Client: The target is a PIN domain-containing protein with this sequence: MKLVLDASIILKLVRTENEEDQQIALDILKAFQDNKIDILLPNFWVFEIGNALVTRNVENFVTLYDFLLTVEFPTYTFKSGELISIGELAKEYKVSFYDASYHYLARLTSSTLVTADEKYFEKVKDIGNIRLLKDLELPD

The starting binder is a nanobody with this sequence: EVQLVESGGGLVQAGGSLRLSCAASGSIASVLITGWYRQAPGKQRVVVASILRGVLTRYSNSVKGRFTISRDNAKNTVYLQMNSLKPEDTAVYYCWLDLTTGGEYWGQGTQVTVSS

Here is the predicted structure of the unmutated complex.
């Protein structure tokens, strides 16, 4: 099973309020650490998460960001032609360039984008290669 | 306010094992990150191992494969199993946690001494 996680999934791990579906997000990361699944992220995920932690007034930013960086997720660097295609996808579905980048990566690599964003999911489900976090079933 | 009490330190021969325990005065189920730091004489305190929400583990390269962190929520206790100990592991080991509500808490430390 090959997954692409959007930022909303990663942020559930570091948010400590009773986040909806937080246990499923934890199970994904445990499965990855146990080599039961593969995860691939766009190389810019670090900037997106860093910005989210800063702008959401996350306490203990240094500790949380350092921890996430040391998980050592595999990353992908898009080529210029791929960036153009991402832009076309974003324009077609009226979604952000960043959201389209995660989704494009999932399509490019025959992976599944996992998102907690139901509004995004409803806009783009016809593209395929996407699953809501709450509906994800992990291998044993 | 959370209080952390470490135990299990001591003197051990190189190649030996120790198990450190860190008992917390409150529930650690809501703790975001907890773990162990160590401070050798004249050195800065550095991370040894940590565990995110009781699930995702991280180890420093110097201890990976030899040390294992675990958490028992029912006992409000975090463990560090230390195997294949080396003289370089000699340090004061501190239990540490970071709460979701803010602030980090430290234990008072337990001495681990590994003799050659």
């Amino acid at each position: 099973m090959k997954l692409v996680l959007d930022a909303s999934i990663i942020l559930k791990l570091v948010r400590t309020e009773n986040e909806e579906d937080q246990q499923i997000a934890l199970d994904i990361l445990k499965a990855f650490q146990d080599n039961k699944i593969d995860i691939l992220l766009p190389n810019f995920w670090v900037f997106e998460i860093g910005n989210a932690l800063v702008t959401r007034n996350v306490e203990n930013f240094v500790t949380l960001y350092d921890f996430l960086l040391t998980v050592e997720f595999p990353t992908y660097t898009f080529k210029s032609g791929e960036l153009i295609s991402i832009g076309e996808l974003a324009k077609e579905y009226k979604v952000s360039f960043y959201d389209a980048s995660y989704h494009y990566l999932a399509r490019l690599t025959s992976s599944t984008l996992v998102t907690a964003d139901e509004k995004y999911f409803e806009k783009v489900k016809d593209i395929g290669n996407i699953r809501l976090l709450k509906d994800l079933e992990l291998p044993d | 306010e959370v209080q952390l009490v470490e135990s299990g330190g001591g003197l051990v021969q190189a190649g030996g094992s120790l198990r450190l325990s860190c008992a917390a005065s409150g529930s650690i189920a809501s703790v975001l990150i907890t773990g162990w730091y160590r401070q050798a004489p004249g050195k800065q305190r550095v991370v040894v191992a940590s565990i995110l929400r009781g699930v995702l583990t991280r180890y420093s390269n110097s201890v990976k494969g030899r040390f294992t962190i675990s958490r028992d929520n029912a006992k409000n206790t975090v463990y560090l199993q230390m195997n294949s100990l080396k003289p370089e592991d000699t340090a004061v080991y501190y239990c540490w946690l970071d709460l979701t509500t803010g602030g980090e808490y430290w234990g008072q430390g337990t001495q681990v001494t590994v003799s050659s």

Where do they meet?

Consultant: On a largely helical, partly hydrophobic surface. Numbering each chain sequentially, the binder's I33, S50, L52, L56 and R58 surround target F67, and its L32 rests against target V14 and L64. CDR2 also reaches target L26, L29, K30 and Q33, while CDR3 meets the polar T16, N60 and T63. All structures and binding outcomes here are computed, reflecting how good the modelled interface looks, without support from experiment.

Client: The first trial changes the binder's CDR2, with S to T at position 50 and I to F at position 51. What happens?

Consultant: The pair is predicted to bind worse. S50 lies against target F67 and I51 grazes it, whereas the variant cannot be placed reliably. Added bulk may crowd this region, but neither replacement can be blamed individually. The starting design remains the current lead.

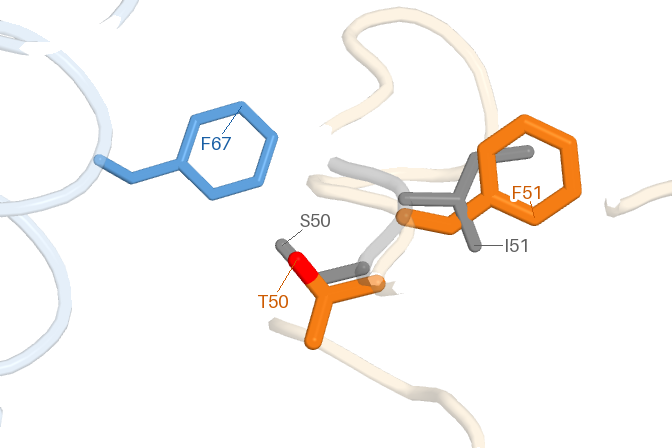
S to T at position 50 and I to F at position 51 beside target F67, with old side chains gray, new ones orange and target residues blue. Each close-up shows one of several predicted models, with close polar atoms joined by dashes; the description keeps to bonds found in a majority of the models.

Client: What about L to V at position 52 with T to K at position 100?

Consultant: Computed binding goes down sharply, and both are dropped. In the current lead, L52 contacts target F67, and T100 in CDR3 contacts target T16. The variant has no dependable pose. Valine may fall short of the ring, or lysine may be repelled by target R15.

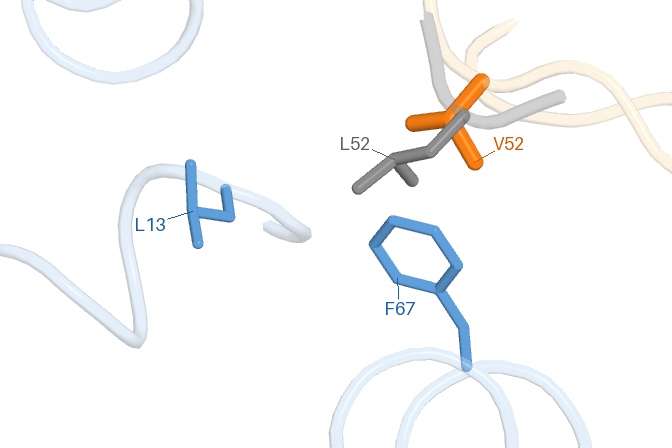
L to V at position 52, with target L13 and F67.

Client: And L to K at position 99, in CDR3?

Consultant: Predicted binding is essentially unchanged, so leucine stays. Either side chain only brushes target N60, which suggests that this position contributes little. Binder L56 loses contact with target Q33 at no apparent cost.

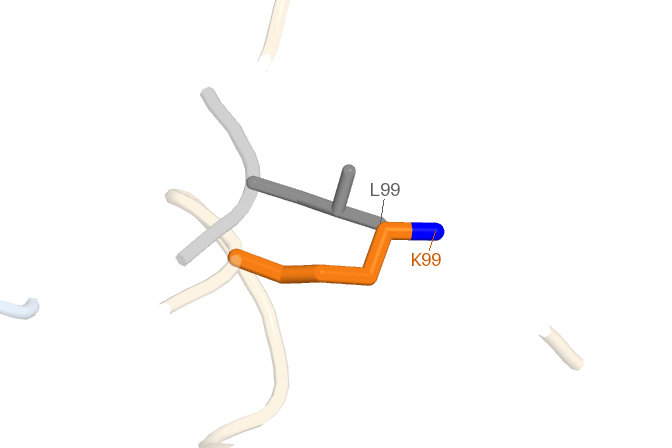
L to K at position 99, with no target residue close enough to show.

Client: How does L to I at position 32 fare alongside L to Q at position 52?

Consultant: That variant is expected to be a much weaker binder and is set aside. L32 in CDR1 and L52 in CDR2 normally cover hydrophobic target residues, V14 and L64 for the former and F67 for the latter. No trustworthy arrangement emerges afterward. A polar amide may suit F67 poorly, though isoleucine's different branching could also matter.

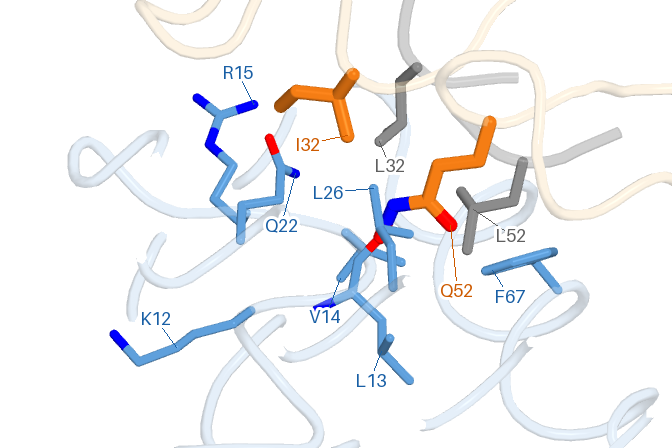
L to I at position 32 and L to Q at position 52, with target residues including V14, L26 and F67.

Client: What does T to L at position 101 do?

Consultant: It is predicted to bind more weakly, so threonine stays. Both residues merely skim target E59 from CDR3, and the contacts do not explain the decline.

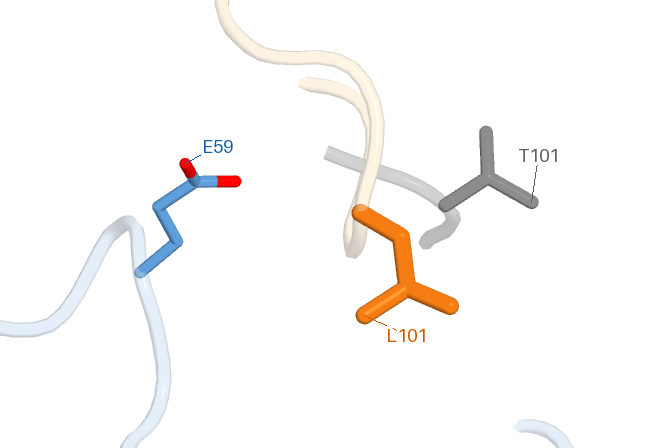
T to L at position 101, near target E59.

Client: And L to F at position 99?

Consultant: Computed binding holds about level, and the current lead stands. Leucine's faint contact with target N60 disappears, and the aromatic ring finds no consistent partner. Extra hydrophobic surface probably offers little where it has nothing to cover.

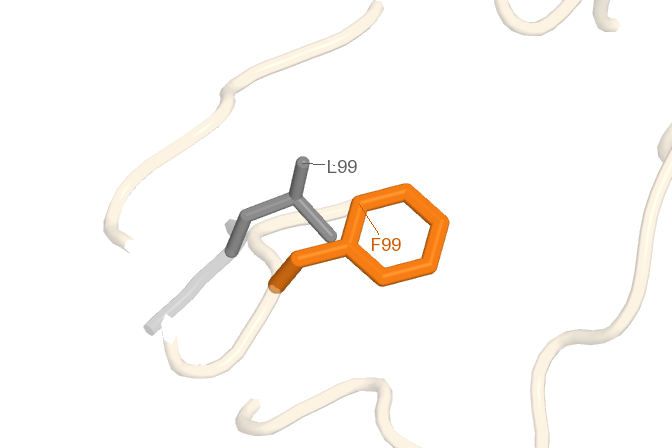
L to F at position 99, with no target residue near enough to draw.

Client: What comes of S to A at position 50?

Consultant: Predicted binding is about the same, and alanine is not adopted. It sits against target F67 as serine does, so the hydroxyl appears dispensable. Elsewhere, binder L32 slips off target V14.

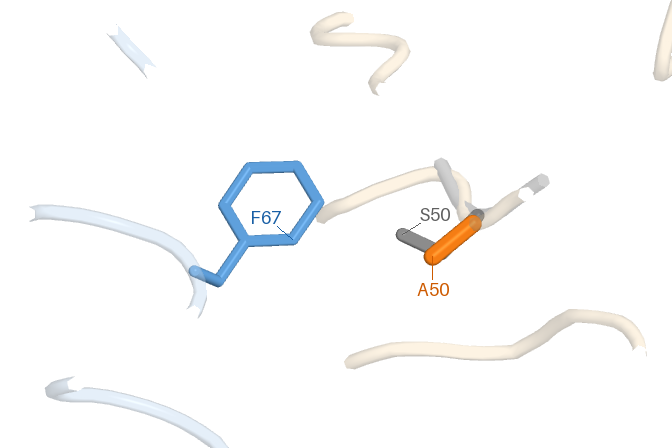
S to A at position 50, beside target F67.

Client: Next is L to E at position 56, with G to E at position 102.

Consultant: This is predicted to bind far worse, and neither is kept. Binder L56 nestles among target L29, Q33 and F67, while G102 lies at the fringe of target E59. The variant's placement is uncertain. Burying a carboxylate among hydrophobic groups could be costly, as could bringing two acids together, and this trial cannot separate those effects.

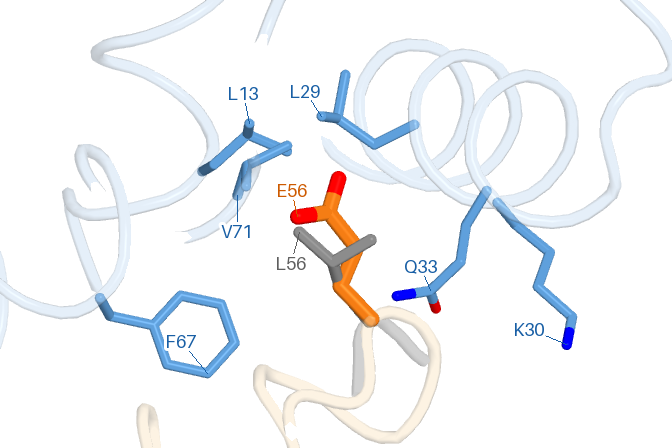
L to E at position 56, overlaid on the earlier design's pose, with target residues including L29, Q33 and F67.

Client: How about V to T at position 55, in CDR2?

Consultant: Predicted binding hardly moves, so valine remains. Valine touches target L26 and K30, while the similarly shaped but more polar threonine retains only K30. Neighbors may compensate: binder R53 gains target Q22, and binder L56 trades target Q33 for L13 and L26.

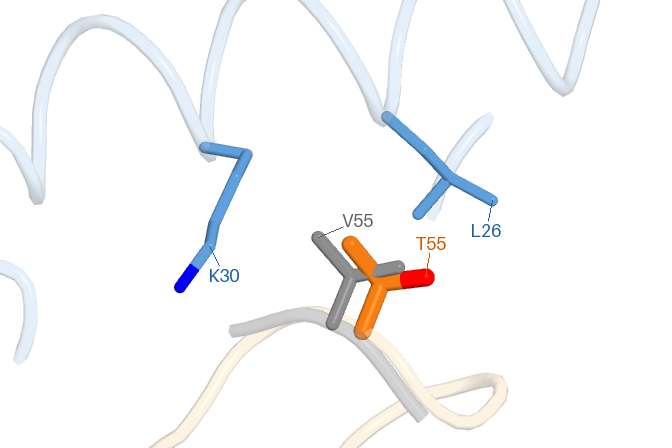
V to T at position 55, with target L26 and K30.

Client: And L to F at position 32, together with G to L at position 103?

Consultant: Predicted binding is reduced, and the pair is discarded. Binder L32 fits against target V14 and L64, G103 has no lasting target contact, and the variant settles into no convincing pose. The ring may be too large, or CDR3 may need glycine's flexibility.

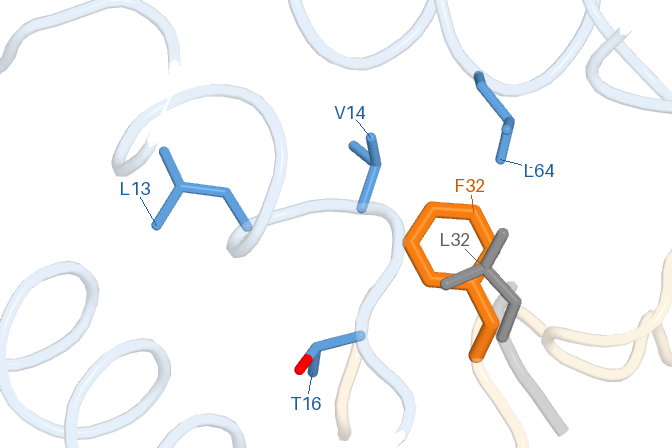
L to F at position 32, with target L13, V14, T16 and L64.

Client: What happens with T to D at position 100?

Consultant: It is predicted to bind better and becomes the current lead. Threonine's contact with target T16 gives way to glancing contacts with R15, E59 and N60. Binder L32 shifts from target V14 and L64 to N60, and binder R53 loses its hydrogen bond to the target's R15 backbone. Attraction between aspartate and R15 might help, but the acidic E59 is also near, so the explanation is tentative.

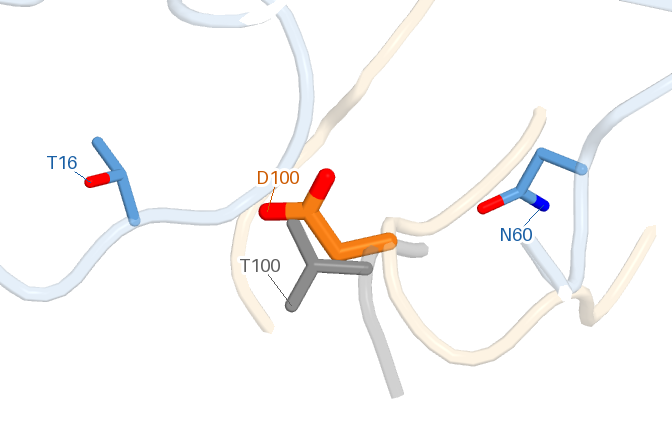
T to D at position 100, with target T16 and N60.

Client: Then what about D to N at position 100?

Consultant: Computed binding goes down, so aspartate stays. Asparagine restores the contact with target T16, along with the earlier contacts of binder L32 and the R53 hydrogen bond. Since asparagine is close to aspartate in shape but neutral, the negative charge seems to matter more than those recovered contacts.

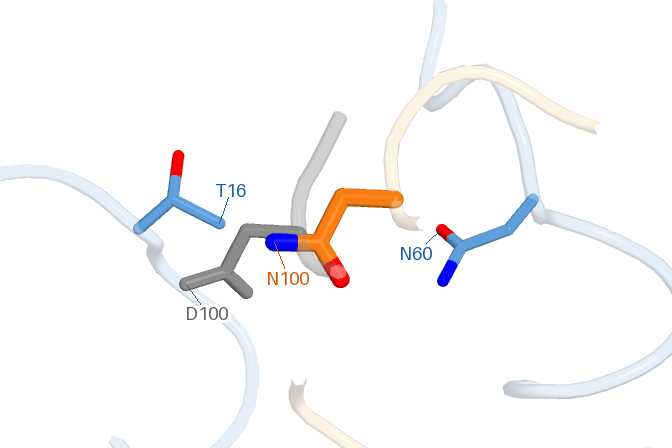
D to N at position 100, with target T16 and N60.

Client: And R to N at position 53, in CDR2?

Consultant: That is expected to be a weaker binder, and arginine is retained. Both residues hydrogen-bond to the target's L13 backbone and touch L26, but asparagine misses Q22. Binder L32 also moves from target N60 to V14. Arginine's reach, or perhaps its charge, appears useful here.

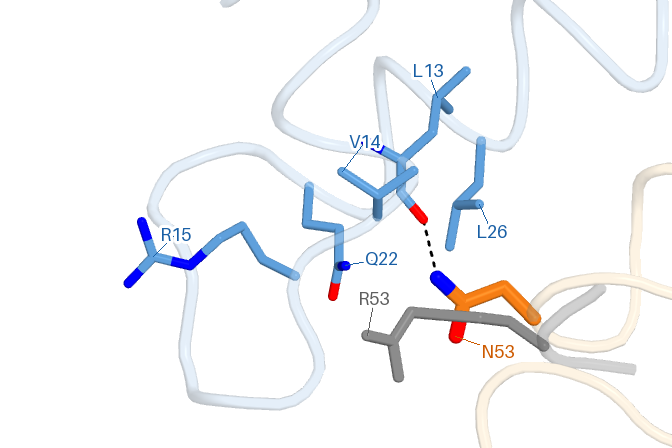
R to N at position 53, with target residues including L13, Q22 and L26.

Client: What follows from L to V at position 56 plus R to G at position 58?

Consultant: The pair is predicted to bind much more tightly, and both enter the current lead. L56 contacts target L26, L29, K30, Q33 and F67, of which valine keeps L29 and F67. R58 lies along target F67, T70 and V71, hydrogen-bonding to the backbone of the latter two, whereas glycine only grazes F67 and T70.

Meanwhile, the binder's framework residue Y37 gains contact with target T63 and a hydrogen bond to D66. Binder L32 trades target N60 for L64, while binder I33 and V55 lose target T63 and L26, respectively. Trimming CDR2 may let the framework settle closer, although neither replacement can take the credit alone.

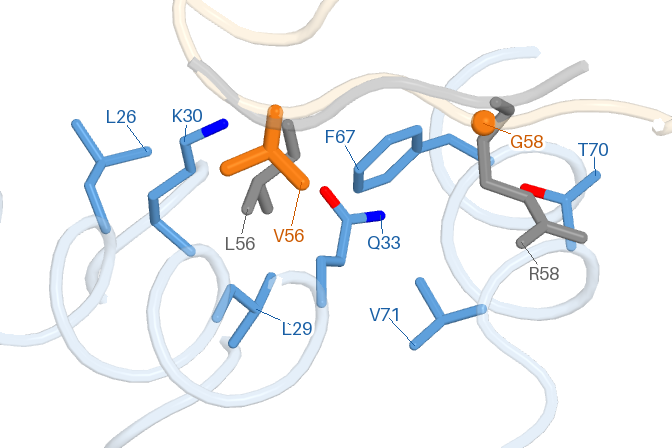
L to V at position 56 and R to G at position 58, with target residues including L29, F67 and T70.

Client: How does L to G at position 32 turn out?

Consultant: It is predicted to bind worse, so leucine stays. Glycine has no side chain to cover target V14 and L64. Binder S50 and L52 gain contacts with target F67 and L26, respectively, and binder R53 switches its hydrogen bond from the target's L13 backbone to Q22. These shifts apparently cannot make up for the uncovered hydrophobic patch.

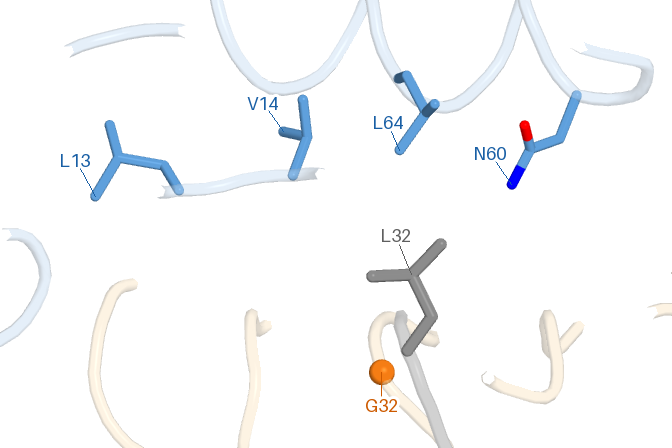
L to G at position 32, with target L13, V14, N60 and L64.

Client: And G to Q at position 102?

Consultant: Predicted binding is reduced, and glycine is kept. It lightly touches target R15 and E59, while glutamine finds no stable partner. Binder L32 loses target L64, and binder R53 exchanges its hydrogen bond to target L13 and its packing against Q22 for a hydrogen bond to Q22. Although binder S50 and L52 gain contacts, a side chain here may disturb how CDR3 sits.

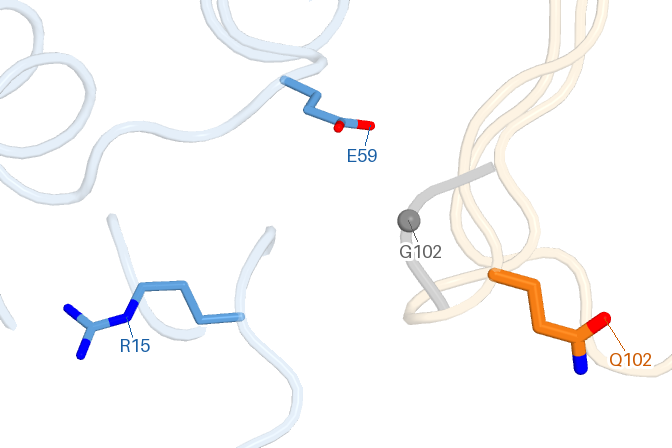
G to Q at position 102, with target R15 and E59.

Client: What about S to G at position 50?

Consultant: Computed binding goes up, making this the current lead. Both residues make only marginal contact with target F67, so the differences lie elsewhere. Binder V47 meets target T70, and binder T57 gains a hydrogen bond to target Q33. In exchange, binder L32 leaves target L64, V56 leaves target F67, and N61 loses its hydrogen bond to target E72. Glycine may allow a small adjustment in fit, though the earlier neutral result with alanine comes from a different background.

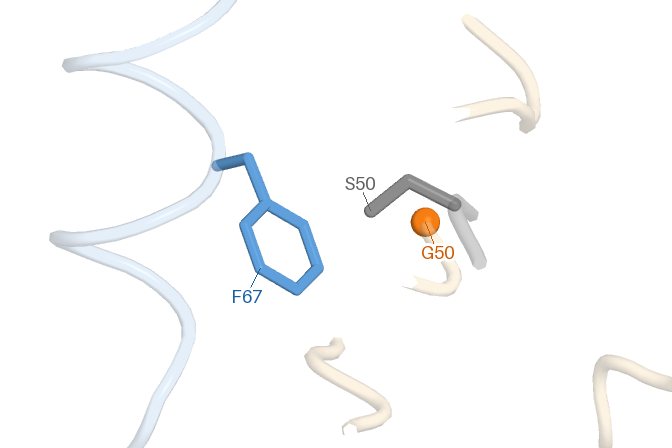
S to G at position 50, beside target F67.

Client: Which design is best overall?

Consultant: The current lead, which is predicted to bind far better than the start and has a confidently modelled interface. It carries G50, V56, G58 and D100: EVQLVESGGGLVQAGGSLRLSCAASGSIASVLITGWYRQAPGKQRVVVAGILRGVVTGYSNSVKGRFTISRDNAKNTVYLQMNSLKPEDTAVYYCWLDLDTGGEYWGQGTQVTVSS

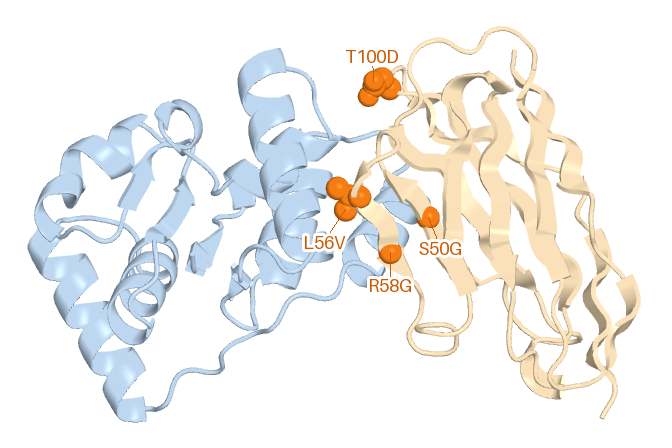
The final complex, with the target pale blue, the binder pale orange and side chains that differ from the start as orange spheres.

Client: So what does this target want from a binder?

Consultant: The predictions favor an aliphatic center, with binder I33 and L52 against target F67, L32 against target V14, and V56 against target L29. Polar groups surround it. The binder's long R53 reaches the target's L13 and V14 backbone, T57 bonds to target Q33, Y37 to target D66 and D98 to target T63, while K64 forms a salt bridge with target E72.

They also favor a trimmed CDR2, with glycine at 50 and the combination of valine at 56 and glycine at 58. In CDR3, they prefer aspartate at 100, threonine at 101 and glycine at 102. Positions 55 and 99 tolerate the replacements tried without benefit.

They argue against removing the side chain at 32, shortening R53 or neutralizing D100. Extra bulk at 50 and 51, a shorter or polar residue at 52 and an acid at 56 also look risky, though that evidence comes only from paired replacements.